Fitting a helical minibinder to cytochrome c oxidase assembly factor 6 homolog

This site on cytochrome c oxidase assembly factor 6 homolog mixes aromatic rings with charged side chains along a largely helical surface. The chemical problem is to cover the rings while leaving nearby charges either paired or in water. Every structure and outcome here is computed, and no binding has been measured.

Target sequence: VDSLSPLGMAAPSMKERQACWGARDEYWKCLDENTEDASKCKKLRSSFESSCPQQWIKYFDKRRDYLKFKEKFEAGDFQPSKMTAQS

Starting binder, 92 residues: NPEAEERARLEELLKEELIKILELVKILRKLAKEIEGKDEEGMEMIIKMLRKMIKFEDKVEKAEDKIALYEEAMEVVKDAEDVVKEVIKRNQ

The two are predicted to dock like this:
Amino acid sequence: VDSLSPLGMAAPSMKERQACWGARDEYWKCLDENTEDASKCKKLRSSFESSCPQQWIKYFDKRRDYLKFKEKFEAGDFQPSKMTAQS
Amino acid sequence: NPEAEERARLEELLKEELIKILELVKILRKLAKEIEGKDEEGMEMIIKMLRKMIKFEDKVEKAEDKIALYEEAMEVVKDAEDVVKEVIKRNQ
Repeated sequence: VDSLSPLGMAAPSMKERQACWGARDEYWKCLDENTEDASKCKKLRSSFESSCPQQWIKYFDKRRDYLKFKEKFEAGDFQPSKMTAQS
Repeated sequence: NPEAEERARLEELLKEELIKILELVKILRKLAKEIEGKDEEGMEMIIKMLRKMIKFEDKVEKAEDKIALYEEAMEVVKDAEDVVKEVIKRNQ
């Protein structure tokens, strides 16, 4: 892990991945507990951002959006036209 | 170390496929909005594909050896792309 990857990207070590994902999980738990109100989770957001490479932060933010969609989809609430006035 | 180099390559390839999967979920959601009430068969195809993609993402999240799922990820991406193309064709 201390050498360049074949694609020229620095890959995080196993410990760094565990720290990043742990910080992500704590931030996401805070969002779950506060109805997605990020302003109540600023300290945990900062820890998440300092623990993870920026590309992983972007990936995990996209994944969070996906998981919120997944919750609605699996609950039977998938109604695409509700996001627009016209179907 | 050739083994470590190969594993790093596979990890990067898997990451690229997972990003494609998340992007394709967004594309399928957008297509569903566009065809709702217009193409019920297309809507059924989208819902089935979204269900498959969600099951696969769950599998990846739970896996201890995520690299082993790389080939399945490529198949999921191909299947999702095929559904996108077919729905577009049906409605254009």

Each variant is made from the parent, the best design so far, and replaces it only if predicted to bind better.

Evaluated A32M. This variant is predicted to bind about as strongly as the parent. In the binder's first helix, Ala32 meets target Phe78 and Pro80. The longer methionine keeps only Phe78, and the binder repositions, losing other contacts around target Pro80.

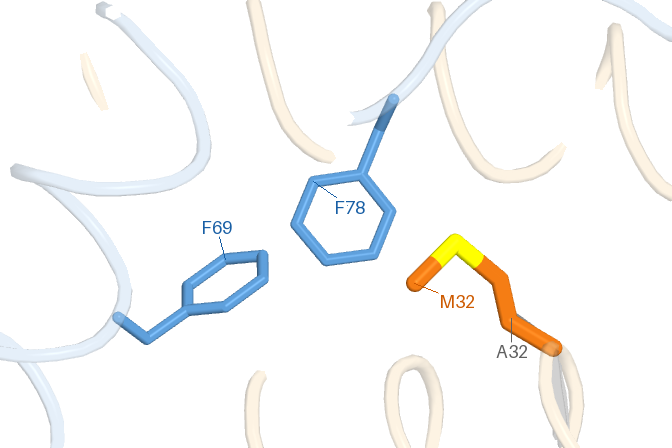
A32M near target Phe69 and Phe78, with the parent overlaid on the new pose, the old side chain gray, the new one orange and target residues blue. Dashes in these pictures mark polar contacts in a single prediction; the discussion ignores those that don't recur across predictions.

Following L50P, the target is expected to be bound far worse. Leu50, in the binder's second helix, nestles among target Phe69, Phe73 and Phe78. The variant cannot be placed reliably, plausibly because proline both removes that packing and disrupts the helix.

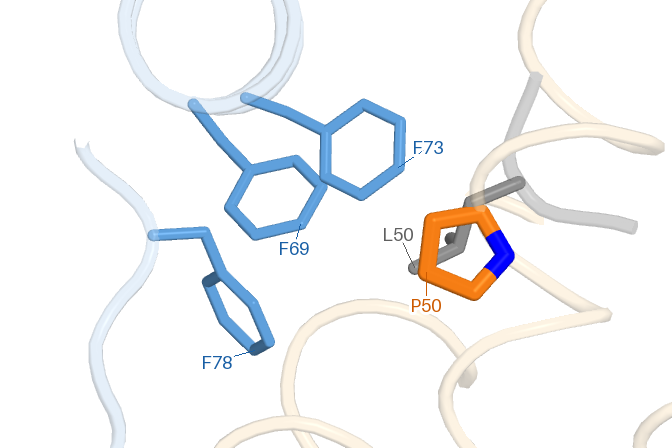
L50P with target Phe69, Phe73 and Phe78.

With I54H, predicted binding weakens sharply. One turn along, binder Ile54 lies against target Tyr66, Lys70 and Phe73. Histidine yields no dependable complex, suggesting that its polar ring suits this mostly nonpolar patch poorly.

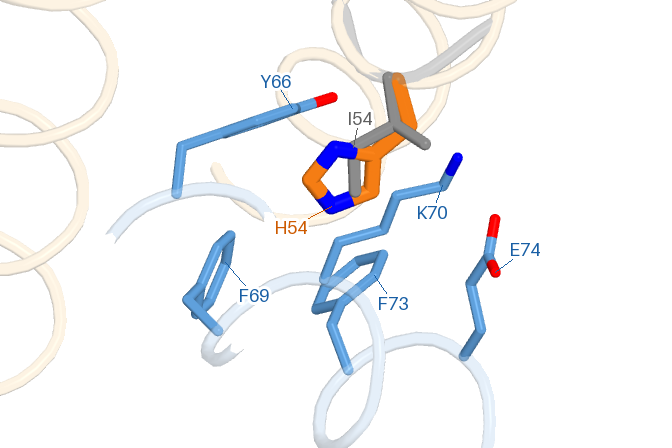
I54H overlaid on the parent's pose, near target Tyr66, Lys70 and Phe73.

With E23D in place, the binder outperforms the parent in prediction, and the change carries forward. Both acids at this first-helix position form a salt bridge to target Lys62. The shorter aspartate may sacrifice less flexibility on pairing, but the contacts alone do not explain the gain.

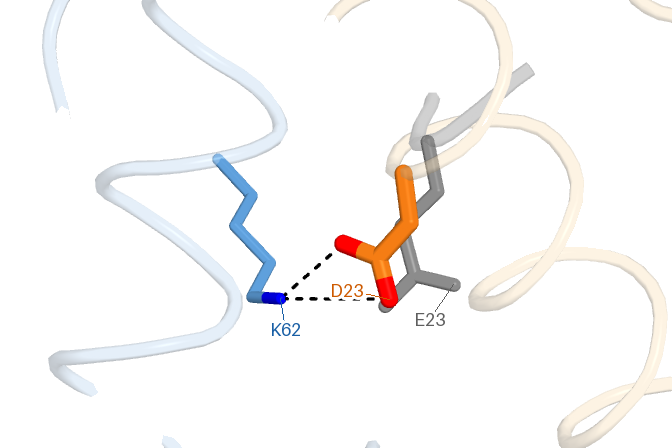
E23D beside target Lys62.

Introduced into the parent, E61Y produces essentially no net change in modelled binding. Glu61, in the binder's second helix, pairs with target Arg63, which tyrosine only grazes. That salt bridge appears dispensable.

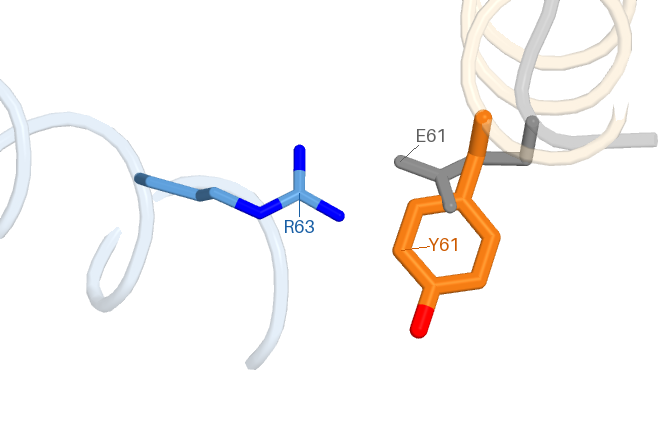
E61Y beside target Arg63.

Re: L22V/R29K, the variant is predicted to bind far more loosely. In the first helix, binder Leu22 touches target Tyr59, Lys62, Arg63 and Tyr66, whereas the shorter valine reaches only Lys62 and Tyr66. Binder Lys29 retains target Phe69 and adds Met83, but loses arginine's salt bridge to Asp65. The binder also moves, and either change could be responsible.

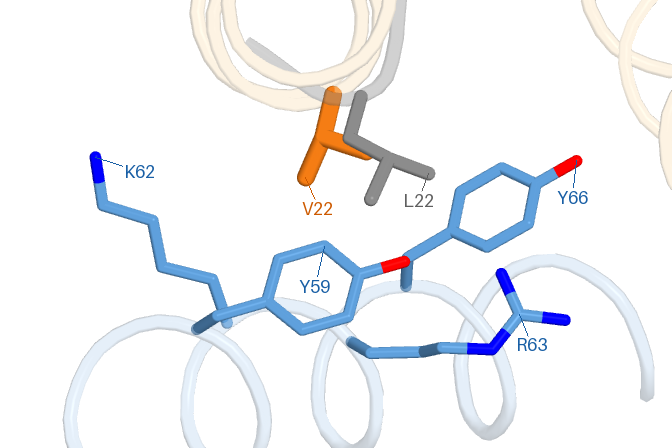
L22V with target Tyr59, Lys62, Arg63 and Tyr66.

Evaluated D58Q. Computed binding is about as strong as the parent's. In the second helix, binder Asp58 pairs with target Lys70 but sits near the like-charged Glu74. Glutamine rests against Lys70 and hydrogen-bonds to Glu74, while binder Glu57 gains a hydrogen bond to target Tyr66. These gains may offset the lost ion pair.

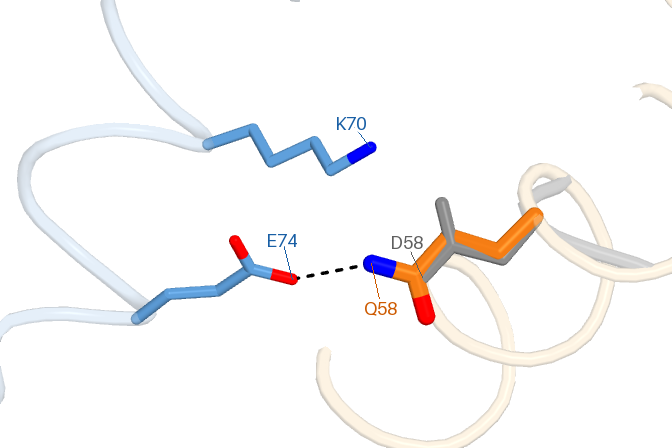
D58Q near target Lys70 and Glu74, with the parent overlaid on the new pose.

Following K15Y/L22K, the target is expected to be bound worse. Binder Lys15 has no consistent partner, and tyrosine there only brushes target Leu7 and Tyr59. Binder Lys22 keeps leucine's neighbors but brings positive charge close to target Arg63, which loses its salt bridge to binder Glu57 as the binder resettles. Repulsion is a plausible cause, though the changes are not separated.

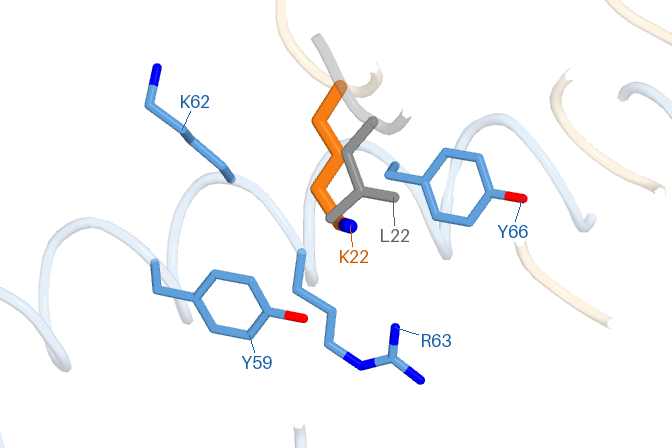
L22K with target Tyr59, Lys62, Arg63 and Tyr66.

With L50A/A63S, predicted binding weakens. Binder Ala50 retains target Phe73 but loses Phe69 and Phe78, while binder loop position 63 makes no lasting target contact in either form. Lost aromatic packing is the likelier cause, despite a new contact between binder Lys15 and target Leu7.

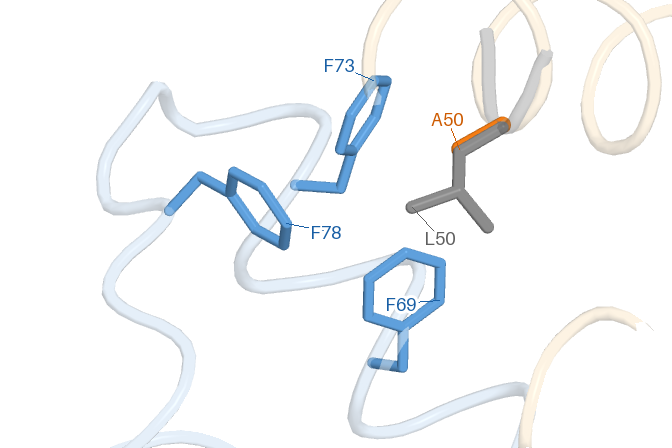
L50A with target Phe69, Phe73 and Phe78.

With I19L in place, the binder roughly matches the parent in predicted affinity. Its placement changes, but both side chains lean on target Tyr59 from the first helix, so their branching seems unimportant.

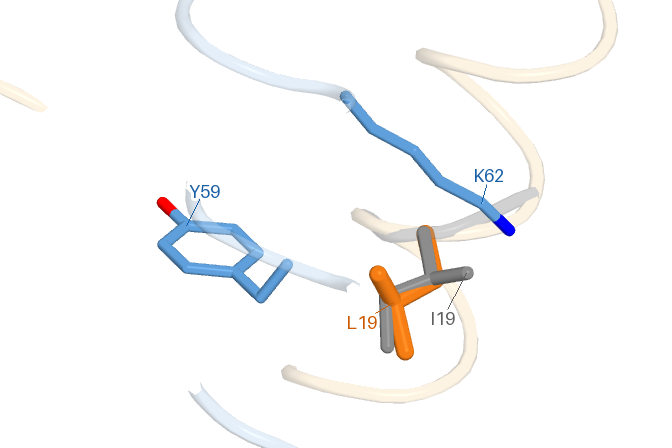
I19L near target Tyr59 and Lys62, with the parent overlaid on the new pose.

Introduced into the parent, V25A/E57M produces little net change in computed binding. Shortening binder Val25 gives up target Tyr66 and Phe69. In the second helix, binder Met57 keeps glutamate's contact with target Tyr66 but cannot form its salt bridge to Arg63. The contacts leave unclear why these losses are tolerated.

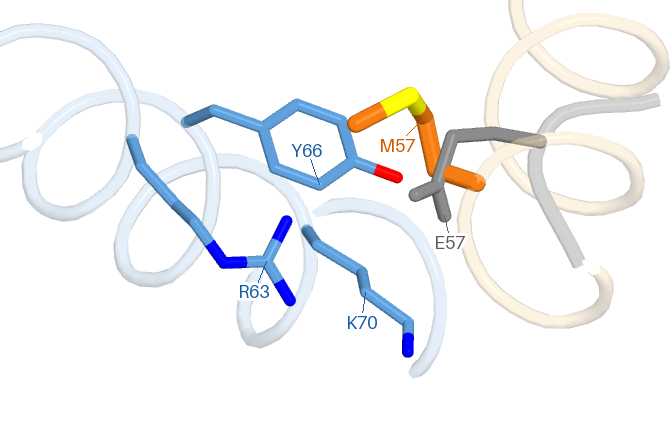
E57M with target Arg63, Tyr66 and Lys70.

Re: I19N, the variant is predicted to bind much like the parent. Binder position 19 trades packing against target Tyr59 for a hydrogen bond to Lys62, and binder Lys15 picks up target Leu7. The exchange appears about even.

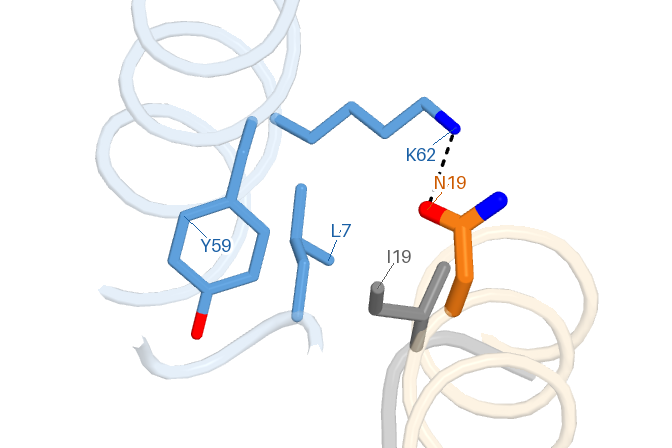
I19N with target Leu7, Tyr59 and Lys62.

Evaluated K33R. This variant is expected to bind about as strongly as the parent. Late in the first helix, binder Lys33 skims target Pro80. Arginine meets it more fully in an altered pose, with no evident benefit.

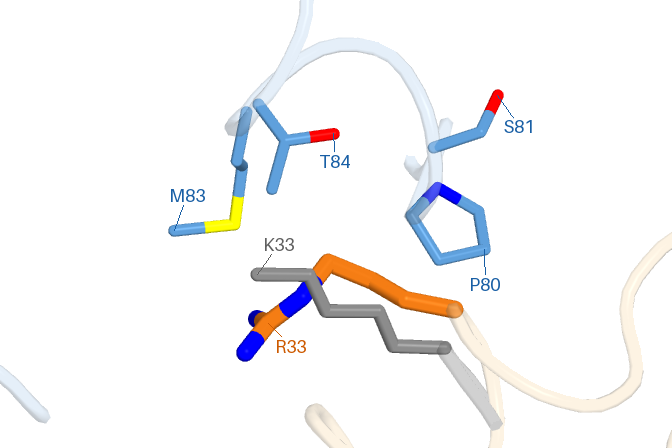
K33R near target Pro80 and Ser81.

Following E12S, the target is predicted to be bound better, and this variant becomes the parent. Early in the first helix, binder Glu12 lacks a stable partner, whereas serine hydrogen-bonds to the backbone of target Ser5 and touches Leu7. Binder Lys15 gains hydrogen bonds to the backbone of target Val1 and Leu4, and binder Leu18 meets Val1. A small, neutral side chain may let the target's N-terminal stretch settle closer.

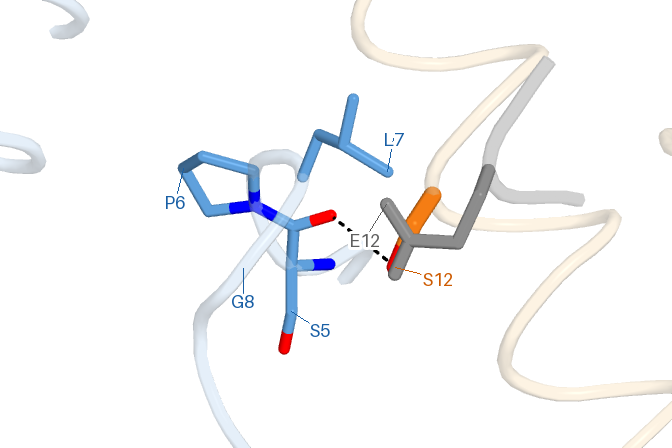
E12S with target Ser5, Pro6, Leu7 and Gly8.

With R29H/E57K, modelled binding weakens greatly, and no reliable arrangement emerges. In the parent, binder Arg29 pairs with target Asp65 and covers Phe69, while binder Glu57 pairs with target Arg63 and Lys70 and touches Tyr66. Histidine is shorter and mostly neutral, and lysine would face positive charges, so either or both could do the damage.

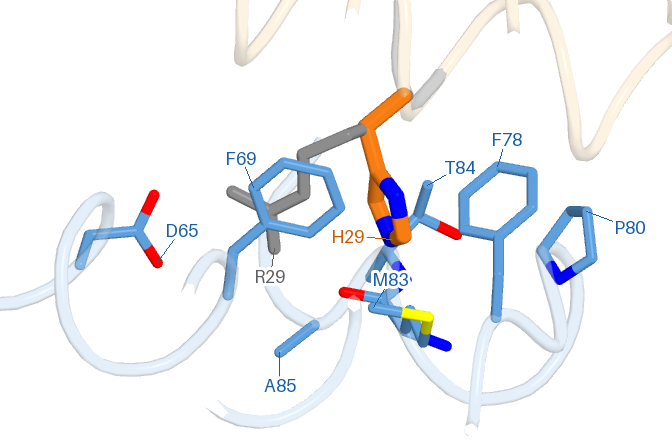
R29H overlaid on the parent's pose, near target Asp65, Phe69 and Phe78.

With D23I/D58W in place, the binder is predicted to underperform the parent by a wide margin. Binder Ile23 still touches target Lys62 and binder Trp58 just reaches target Lys70, but both salt bridges disappear. So do hydrogen bonds to the backbone of target Val1 and Ser5. Since D58Q is tolerated, lost charge at 58 seems an insufficient explanation, and tryptophan's bulk or the missing acid at 23 may contribute.

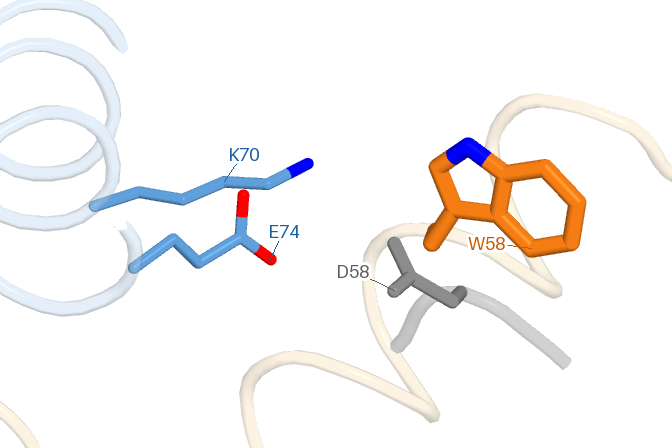
D58W with target Lys70 and Glu74.

Introduced into the parent, L22N produces a large loss in predicted binding. Binder Leu22 sits against target Tyr59, Lys62 and Tyr66 in this parent, and with asparagine the binder's placement becomes uncertain. Burying an amide among those rings probably costs more in lost hydration than it returns.

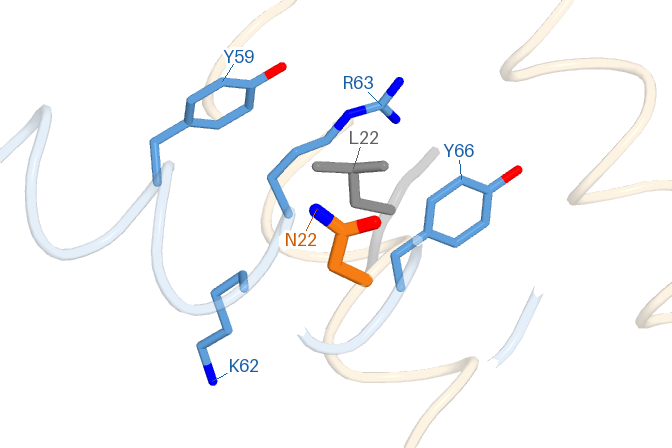
L22N with target Tyr59, Lys62, Arg63 and Tyr66.

Re: K15L/E57M, the variant is predicted to bind more tightly, and both changes are kept. Binder Lys15 engages the target's N-terminal stretch and Tyr59, whereas leucine lies against target Gln55, Trp56 and Tyr59. Binder Ser12 switches its hydrogen bonding to target Gln55, and binder Glu11 leaves target Leu4 to pair with Arg17. Binder Met57 keeps target Tyr66 but drops the salt bridges to Arg63 and Lys70. Leucine's fit against the rings may drive the gain, but neither change is tested alone.

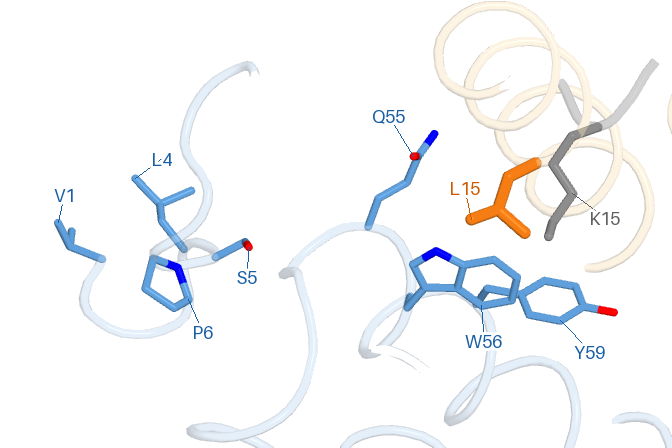
K15L with target Val1, Leu4, Gln55, Trp56 and Tyr59.

The best design of the series carries E12S/K15L/E23D/E57M. It is predicted to bind far better than the start, with a confidently modelled interface.

Final sequence: NPEAEERARLESLLLEELIKILDLVKILRKLAKEIEGKDEEGMEMIIKMLRKMIKFMDKVEKAEDKIALYEEAMEVVKDAEDVVKEVIKRNQ

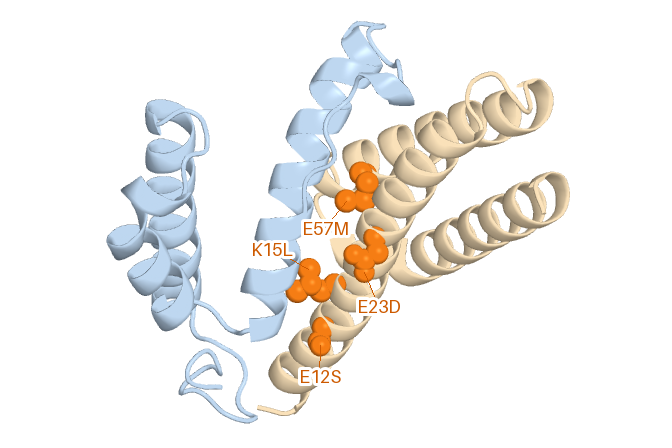
The final complex, with the target pale blue, the binder pale orange and side chains that differ from the start shown as orange spheres.

The predictions favor aliphatic side chains along the target's aromatic surface: binder Leu22 against target Tyr59 and Tyr66, binder Leu50 against target Phe69 and Phe73, and binder Ile54 against target Tyr66 and Phe73. Around that core, they favor aspartate at 23 opposite target Lys62, a small polar serine at 12, and leucine at 15 together with methionine at 57. Arginine at 29, opposite target Asp65, seems worth keeping, although it is only ever changed alongside another residue.

Binder positions 19, 32, 33 and 61 tolerate the replacements tried, and 58 accepts glutamine. The predictions argue against polar side chains at 22 or 54 and proline at 50. Less directly, the paired changes warn against shrinking the core leucines, placing positive charge near target Arg63, or making both 23 and 58 hydrophobic.